# Reading a nanobody interface on an ABM domain-containing protein

The starting design is a 119-residue nanobody that rests its CDR loops and part of its framework against a mostly helical face of the target, an ABM domain-containing protein from a candidate division KSB1 bacterium.

Target sequence: MTILKLTVFIKPQKRTEFLQAMQSLILAAPPELGCLERAVYQRIDDENAYCCVQIWESQEKMAAHVNTDRFKALLGAIQVLGEKNELSQSVLYPLKAKAEIRP

Starting nanobody: QVQLVESGGGLVQAGGSLRLSCTASGRTSSIEATAWFRQAPGKEREFLATVFFRSGSTYYMDSVKGRFTISRDKGKNTVYLQMDSLKPEDTAVYYCTAMLEGGYYFDYWGQGTQVTVSS

Backbone model:
């Protein structure tokens, strides 16, 4: 499993515009095939800090999503809203009794 | 290596229409998408609409959806913004921007064209 994370520190005046962009460009559409989870979180201690998280079954499907016109339109829409935007990925290994983090 | 020039701005009464043009020059074959942004007096820049060249897909912010239409004339290296049902709050400098292939951001910006909507 792969995590796609977009961290956005928005300008205070732009919060409503950011939420509209997220709703219009990402959340209004059904999840794409291979998207296991999709959520947007706001930090409790900073009302202008958001984290958009998607969990994908594979790197390949996540990479295809990141290169879609819709996702690039989202990045364009938020490009001027934040002090900085960070897009990152990570590999997810469950911490079950049978499962271990591989080297 | 890509230059963008906006035109078609001006003064219009509320409820009226304008069409903005954006002409690209330089390495225009590398452009993946063109977008329009605006900046109203005393406010931050705002994304409005984008068109992707390969797919023809368009995306609009809710504030302009149904009133503004982005389109492309491939033969003239020109992208348009048709603005209908204009409101005084649409008064701003309008910027044409471009994203190159392999990119994720609109890094190339024109000088802007002024649109003024009177009540």
């Amino acid at each position: 499993m792969t995590i796609l994370k977009l961290t956005v520190f928005i300008k205070p005046q732009k919060r409503t515009e950011f939420l509209q962009a997220m709703q219009s460009l990402i959340l209004a559409a059904p999840p794409e095939l291979g998207c296991l989870e999709r959520a947007v979180y706001q930090r409790i201690d900073d009302e202008n800090a958001y984290c958009c998280v998607q969990i994908w079954e594979s790197q390949e499907k996540m990479a295809a999503h990141v290169n879609t016109d819709r996702f690039k339109a989202l990045l364009g829409a938020i490009q001027v809203l934040g002090e900085k935007n960070e897009l990152s990925q990570s590999v997810l290994y469950p911490l079950k009794a049978k499962a271990e983090i591989r080297p | 290596q890509v230059q963008l020039v906006e035109s078609g701005g001006g003064l219009v009464q509320a409820g009226g229409s304008l069409r903005l043009s954006c002409t690209a020059s330089g390495r225009t074959s590398s452009i993946e998408a063109t977008a329009w942004f605006r900046q109203a007096p005393g406010k931050e820049r705002e994304f409005l609409a984008t068109v992707f060249f390969r797919s023809g897909s368009t995306y609009y912010m809710d504030s302009v959806k149904g009133r503004f239409t982005i389109s492309r004339d491939k033969g003239k290296n020109t992208v348009y913004l048709q603005m209908d049902s204009l409101k005084p709050e649409d008064t701003a400098v309008y910027y044409c921007t471009a994203m190159l292939e392999g990119g994720y951001y609109f890094d190339y910006w024109g000088q802007g064209t002024q649109v003024t909507v009177s009540s």

All structures and binding effects here are computed predictions, not experimental findings. Numbering runs sequentially along each chain, without an antibody scheme, and residues belong to the binder unless marked as the target's.

In CDR2, F52, S55 and Y59 gather around target D69, near which E32 of CDR1 forms a salt bridge with target K72. In CDR3, Y104 lies against target V66, K72 and L75, and F106 covers target G76. Framework residues reach target K11, K14 and V80. This design is the current lead until a variant beats it.

## The loops around target D69

Is E32T/S57F/Y105L likely to hurt the interaction? No, it should help, and it becomes the current lead. S57 only grazes target D69, whereas F57 lies across target L25, D69 and R70, displacing Y59 from the last two. T32 gives up the salt bridge but removes a negative charge near target D69, and L105 keeps the contact with target Q79. Added packing and reduced repulsion may both contribute.

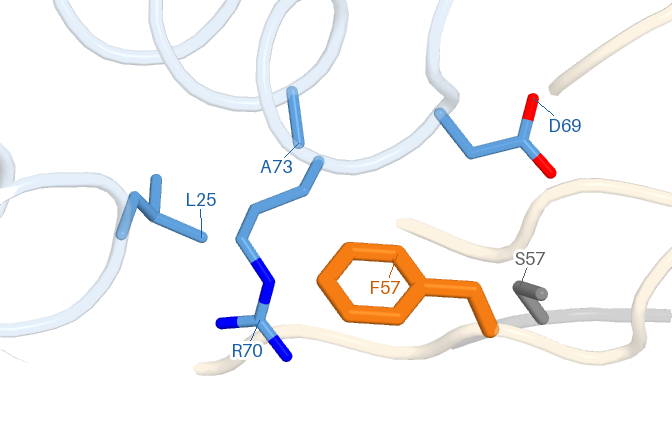
S57F beside target L25, D69, R70 and A73, with the old side chain gray, the new one orange and target residues blue. These views use one predicted model apiece and draw its polar contacts as dashes; the discussion ignores those that don't recur across predictions.

Does F57D/Y104W/F106H give better affinity than the current lead has? No, predicted affinity is far poorer. The variant cannot be placed reliably, so any explanation is an inference from the old contacts. Aspartate would replace a packed ring with a negative charge beside target D69, while two CDR3 contacts change shape.

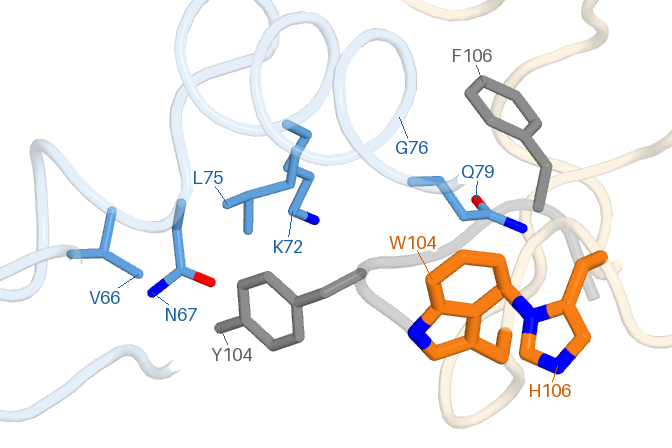
Y104W/F106H overlaid on the earlier pose, near target V66, K72, L75, G76 and Q79.

Does F52H/S55V favor or disfavor binding? It strongly disfavors modelled binding, leaving the pose uncertain. Histidine may be too polar to replace F52 against target D69, K72 and A73, and valine lacks the hydroxyl with which S55 bonds to target D69.

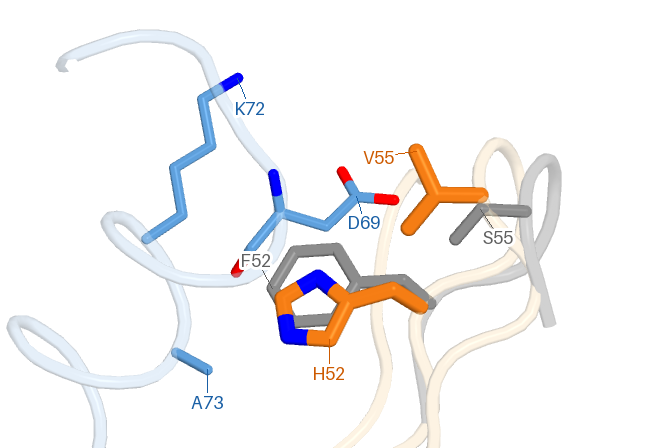
F52H/S55V overlaid on the earlier pose, near target D69, K72 and A73.

True or false: F52I/S55G/L105Y/F106L and the current lead bind about equally? False; the variant is predicted to bind far worse, with no dependable placement. Smaller aliphatic side chains may cover the helix around target A73 and G76 less well than the two rings do.

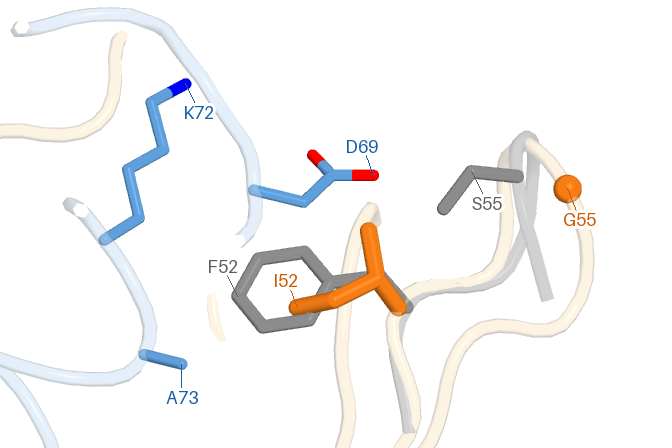
F52I/S55G overlaid on the earlier pose, near target D69, K72 and A73.

## CDR2 and the helix carrying target S24

Does S55I/Y59T/G103L/L105R make a weaker binder? Yes, a much weaker one in the prediction, and its position is unresolved. Threonine probably cannot match the reach of Y59, which hydrogen-bonds to target Q20 and S24, and isoleucine cannot keep the S55 side-chain bond.

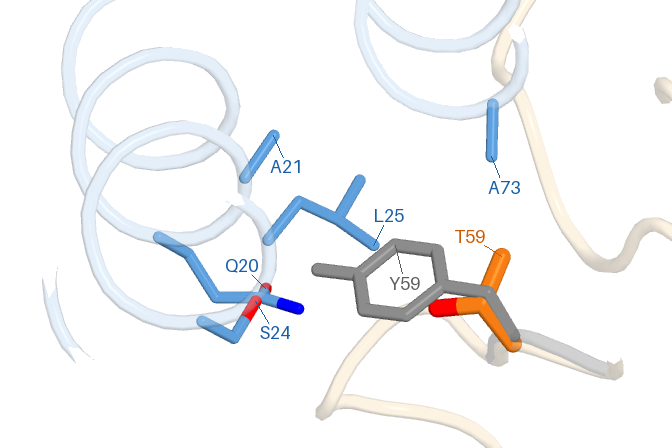
Y59T overlaid on the earlier pose, near target Q20, A21, S24, L25 and A73.

Would A33G/T50S/S55D/Y59F hurt the interaction? No, it is expected to help, and all four substitutions enter the current lead. F59 trades tyrosine's hydrogen bonds for broader packing on target A21, S24, L25 and A77, a largely nonpolar patch that plausibly suits it. D55 makes a backbone hydrogen bond to target D69 despite their like charges, while G33 and S50 make little or no contact. R54 and Y60 also gain hydrogen bonds, to target N67 and Q20 respectively, so no single change can take the credit.

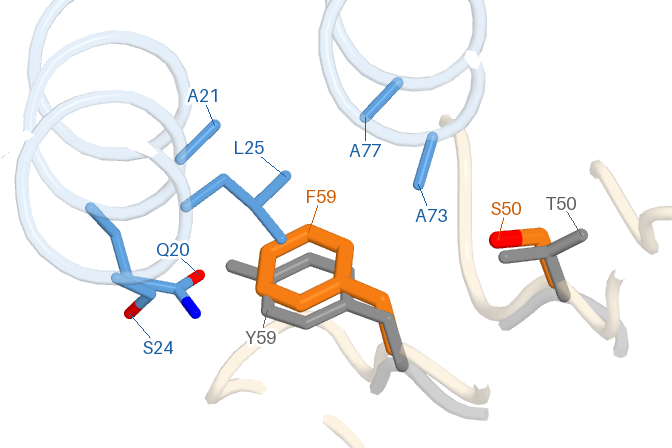
Y59F/T50S beside target Q20, A21, S24, L25, A73 and A77.

Does R54Y/F57L/F59L/Y104I improve affinity? No, computed affinity is far poorer, and no clear pose emerges. Three packed rings become aliphatic, which suggests that hydrophobicity alone is not enough, although the R54 bond to the backbone of target N67 is also at stake.

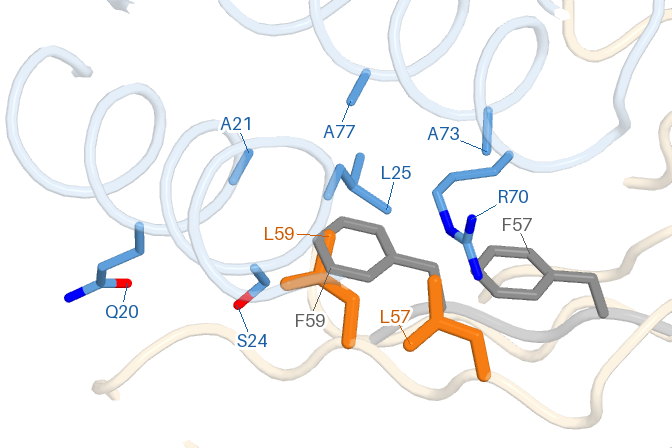
F59L/F57L beside target A21, S24, L25, R70, A73 and A77.

## The rim and the center of the interface

Does S29F/G103S favor or disfavor binding? It favors predicted binding, and both substitutions are carried into the current lead. Neither position has a lasting contact with the target before or after, so the contacts do not explain this round.

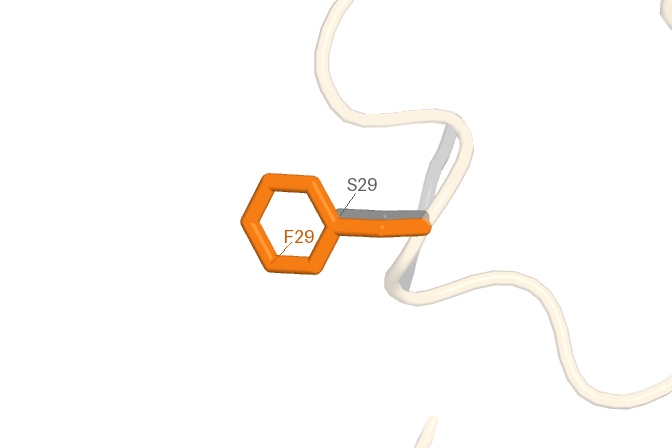
S29F, with no target residue close enough to be drawn.

True or false: F52Y/D55E/G56H/Y104D binds about as well as the current lead? False; modelled binding is far worse and the pose is in doubt. Y104 bonds to the backbone of target V66 and nestles against target V66, F71, K72 and L75. A short, charged aspartate seems ill suited to that mostly nonpolar site.

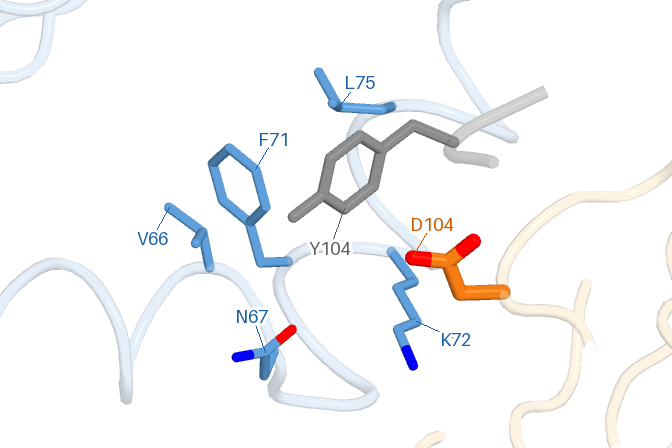
Y104D overlaid on the earlier pose, near target V66, N67, F71, K72 and L75.

Does R54L/F57N weaken the binder? Yes, predicted binding falls sharply, with no trustworthy pose. Leucine cannot supply arginine's hydrogen bond to target N67, and asparagine offers little to replace the ring lying on target L25, D69, R70 and A73.

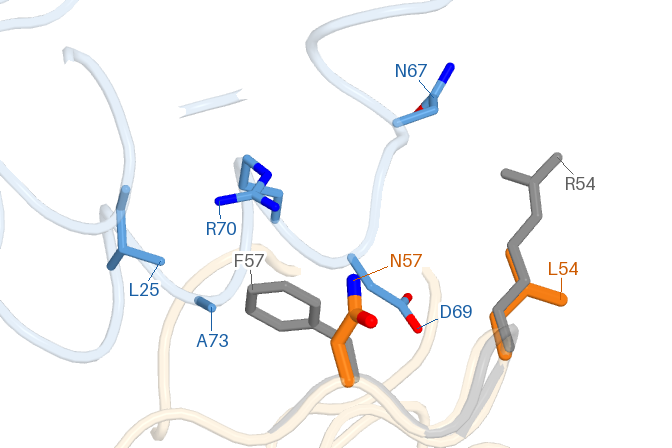
F57N/R54L overlaid on the earlier pose, near target L25, N67, D69, R70 and A73.

Is S50T/F57S/F59Y/L105Y likely to hurt the interaction? Yes, it is expected to hurt badly. All four substitutions restore starting residues, probably undoing the packing of F57 and F59. Yet the starting design docks with these residues and this variant does not dock reliably, so their context appears to matter.

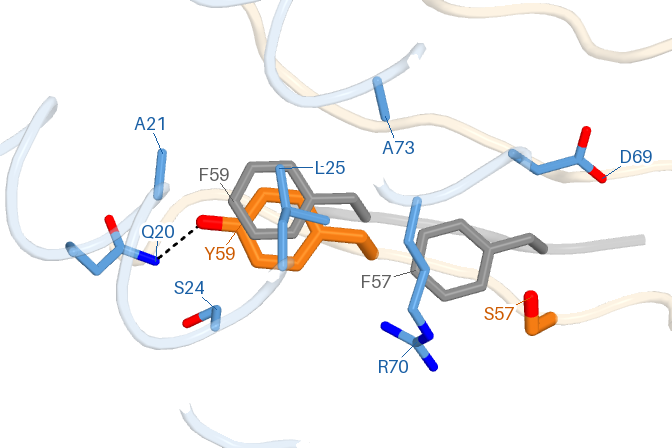
F59Y/F57S beside target Q20, S24, L25, D69, R70 and A73.

## CDR2 and CDR3 along the target's helices

Does F52Y/F53L/D55N/F106H give better affinity? No, predicted affinity is much poorer and the placement unclear. Removing the negative charge beside target D69 does not rescue this combination. More polar rings may fit badly against target A73 and G76.

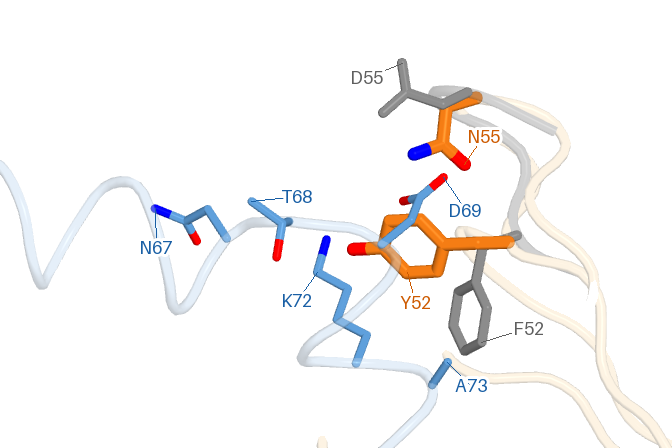
F52Y/D55N overlaid on the earlier pose, near target N67, T68, D69, K72 and A73.

Does F57S/M99K/Y104W favor or disfavor binding? It heavily disfavors computed binding, and the variant finds no settled position. Besides losing the F57 ring, it puts a positive charge where M99 touches target K72, and tryptophan may crowd the site Y104 fills.

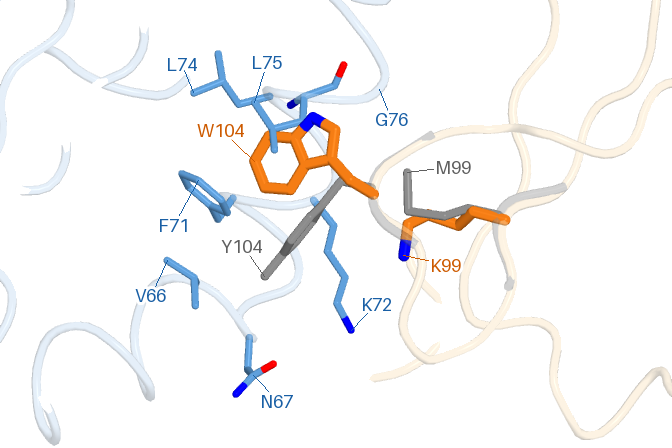
Y104W/M99K overlaid on the earlier pose, near target V66, F71, K72 and L75.

True or false: R54Y/F59N binds about as well as the current lead? False; it is predicted to bind far worse, in no well-defined orientation. Polar asparagine probably covers target A21, L25 and A77 poorly, and tyrosine may not reproduce the R54 bond to target N67.

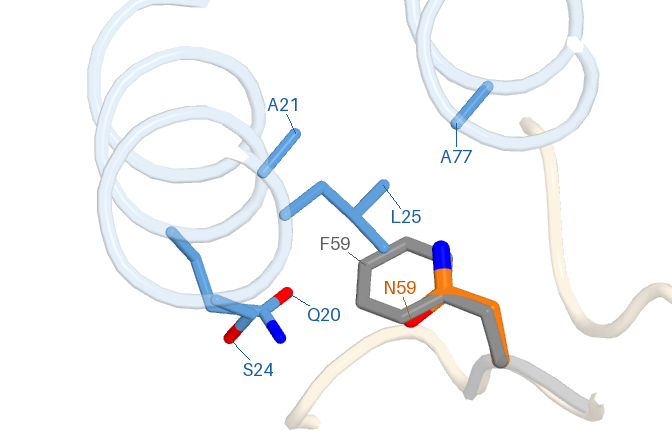
F59N overlaid on the earlier pose, near target Q20, A21, S24, L25 and A77.

Does R54L/F106L make a weaker binder? Yes, a far weaker one as modelled, with an uncertain pose. Target G76 has no side chain and leaves a flat spot that may suit a ring better than leucine. The loss of arginine's hydrogen bond could matter as much.

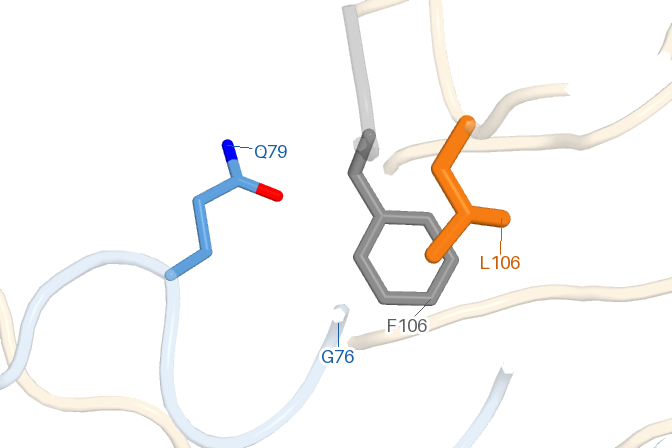
F106L overlaid on the earlier pose, near target G76 and Q79.

Would F53L/F57Y/Y104A/L105F hurt the interaction? Yes, the predicted loss is large, though this round yields a readable pose. L53, Y57 and F105 keep their predecessors' contacts. A104 retains only target L75, losing the hydrogen bond and the packing on target V66, F71 and K72, while F59 slips off target A77. Truncating Y104 is the likeliest cause, but it is not tested alone.

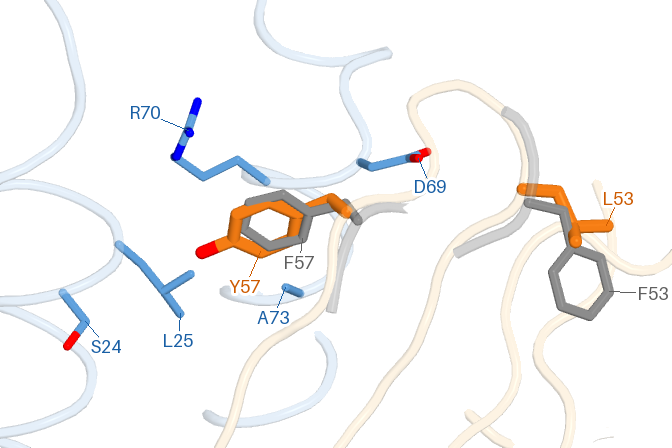
F57Y/F53L beside target S24, L25, D69, R70 and A73.

Does F52N/F59T give better affinity than the current lead has? No, expected affinity is far poorer, with no convincing placement. Small polar residues replace two rings, presumably stripping packing from around both target A73 and target L25.

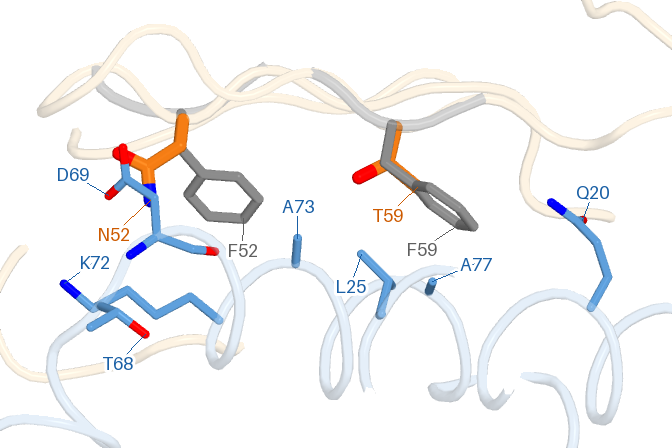
F59T/F52N overlaid on the earlier pose, near target Q20, L25, D69, K72, A73 and A77.

## The whole interface

The best design comes from the eighth round and is predicted to bind far better than the start, in a confidently modelled pose. It carries S29F/E32T/A33G/T50S/S55D/S57F/Y59F/G103S/Y105L.

Final nanobody: QVQLVESGGGLVQAGGSLRLSCTASGRTFSITGTAWFRQAPGKEREFLASVFFRDGFTFYMDSVKGRFTISRDKGKNTVYLQMDSLKPEDTAVYYCTAMLEGSYLFDYWGQGTQVTVSS

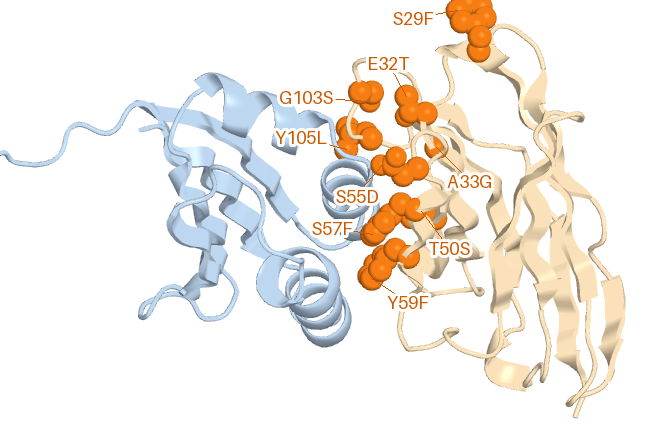
The final complex, with the target pale blue, the binder pale orange and side chains that differ from the start as orange spheres.

The predictions favor aromatic rings spread over the target's helices: F52 on target K72 and A73, F57 on target L25 and R70, F59 on target A21, L25 and A77, Y104 among target V66, F71 and L75, and F106 over target G76. Hydrogen bonds border them, from R54 to target N67, from Y60 and D62 to target Q20, and from the F106 backbone to target Q79.

Because substitutions always come in groups, each position's preference remains an inference. The pattern favors phenylalanine at binder positions 52, 57, 59 and 106, tyrosine at 104 and arginine at 54, with aspartate tolerated at 55. It argues against swapping those rings for small, polar, charged or aliphatic side chains, or giving up the arginine.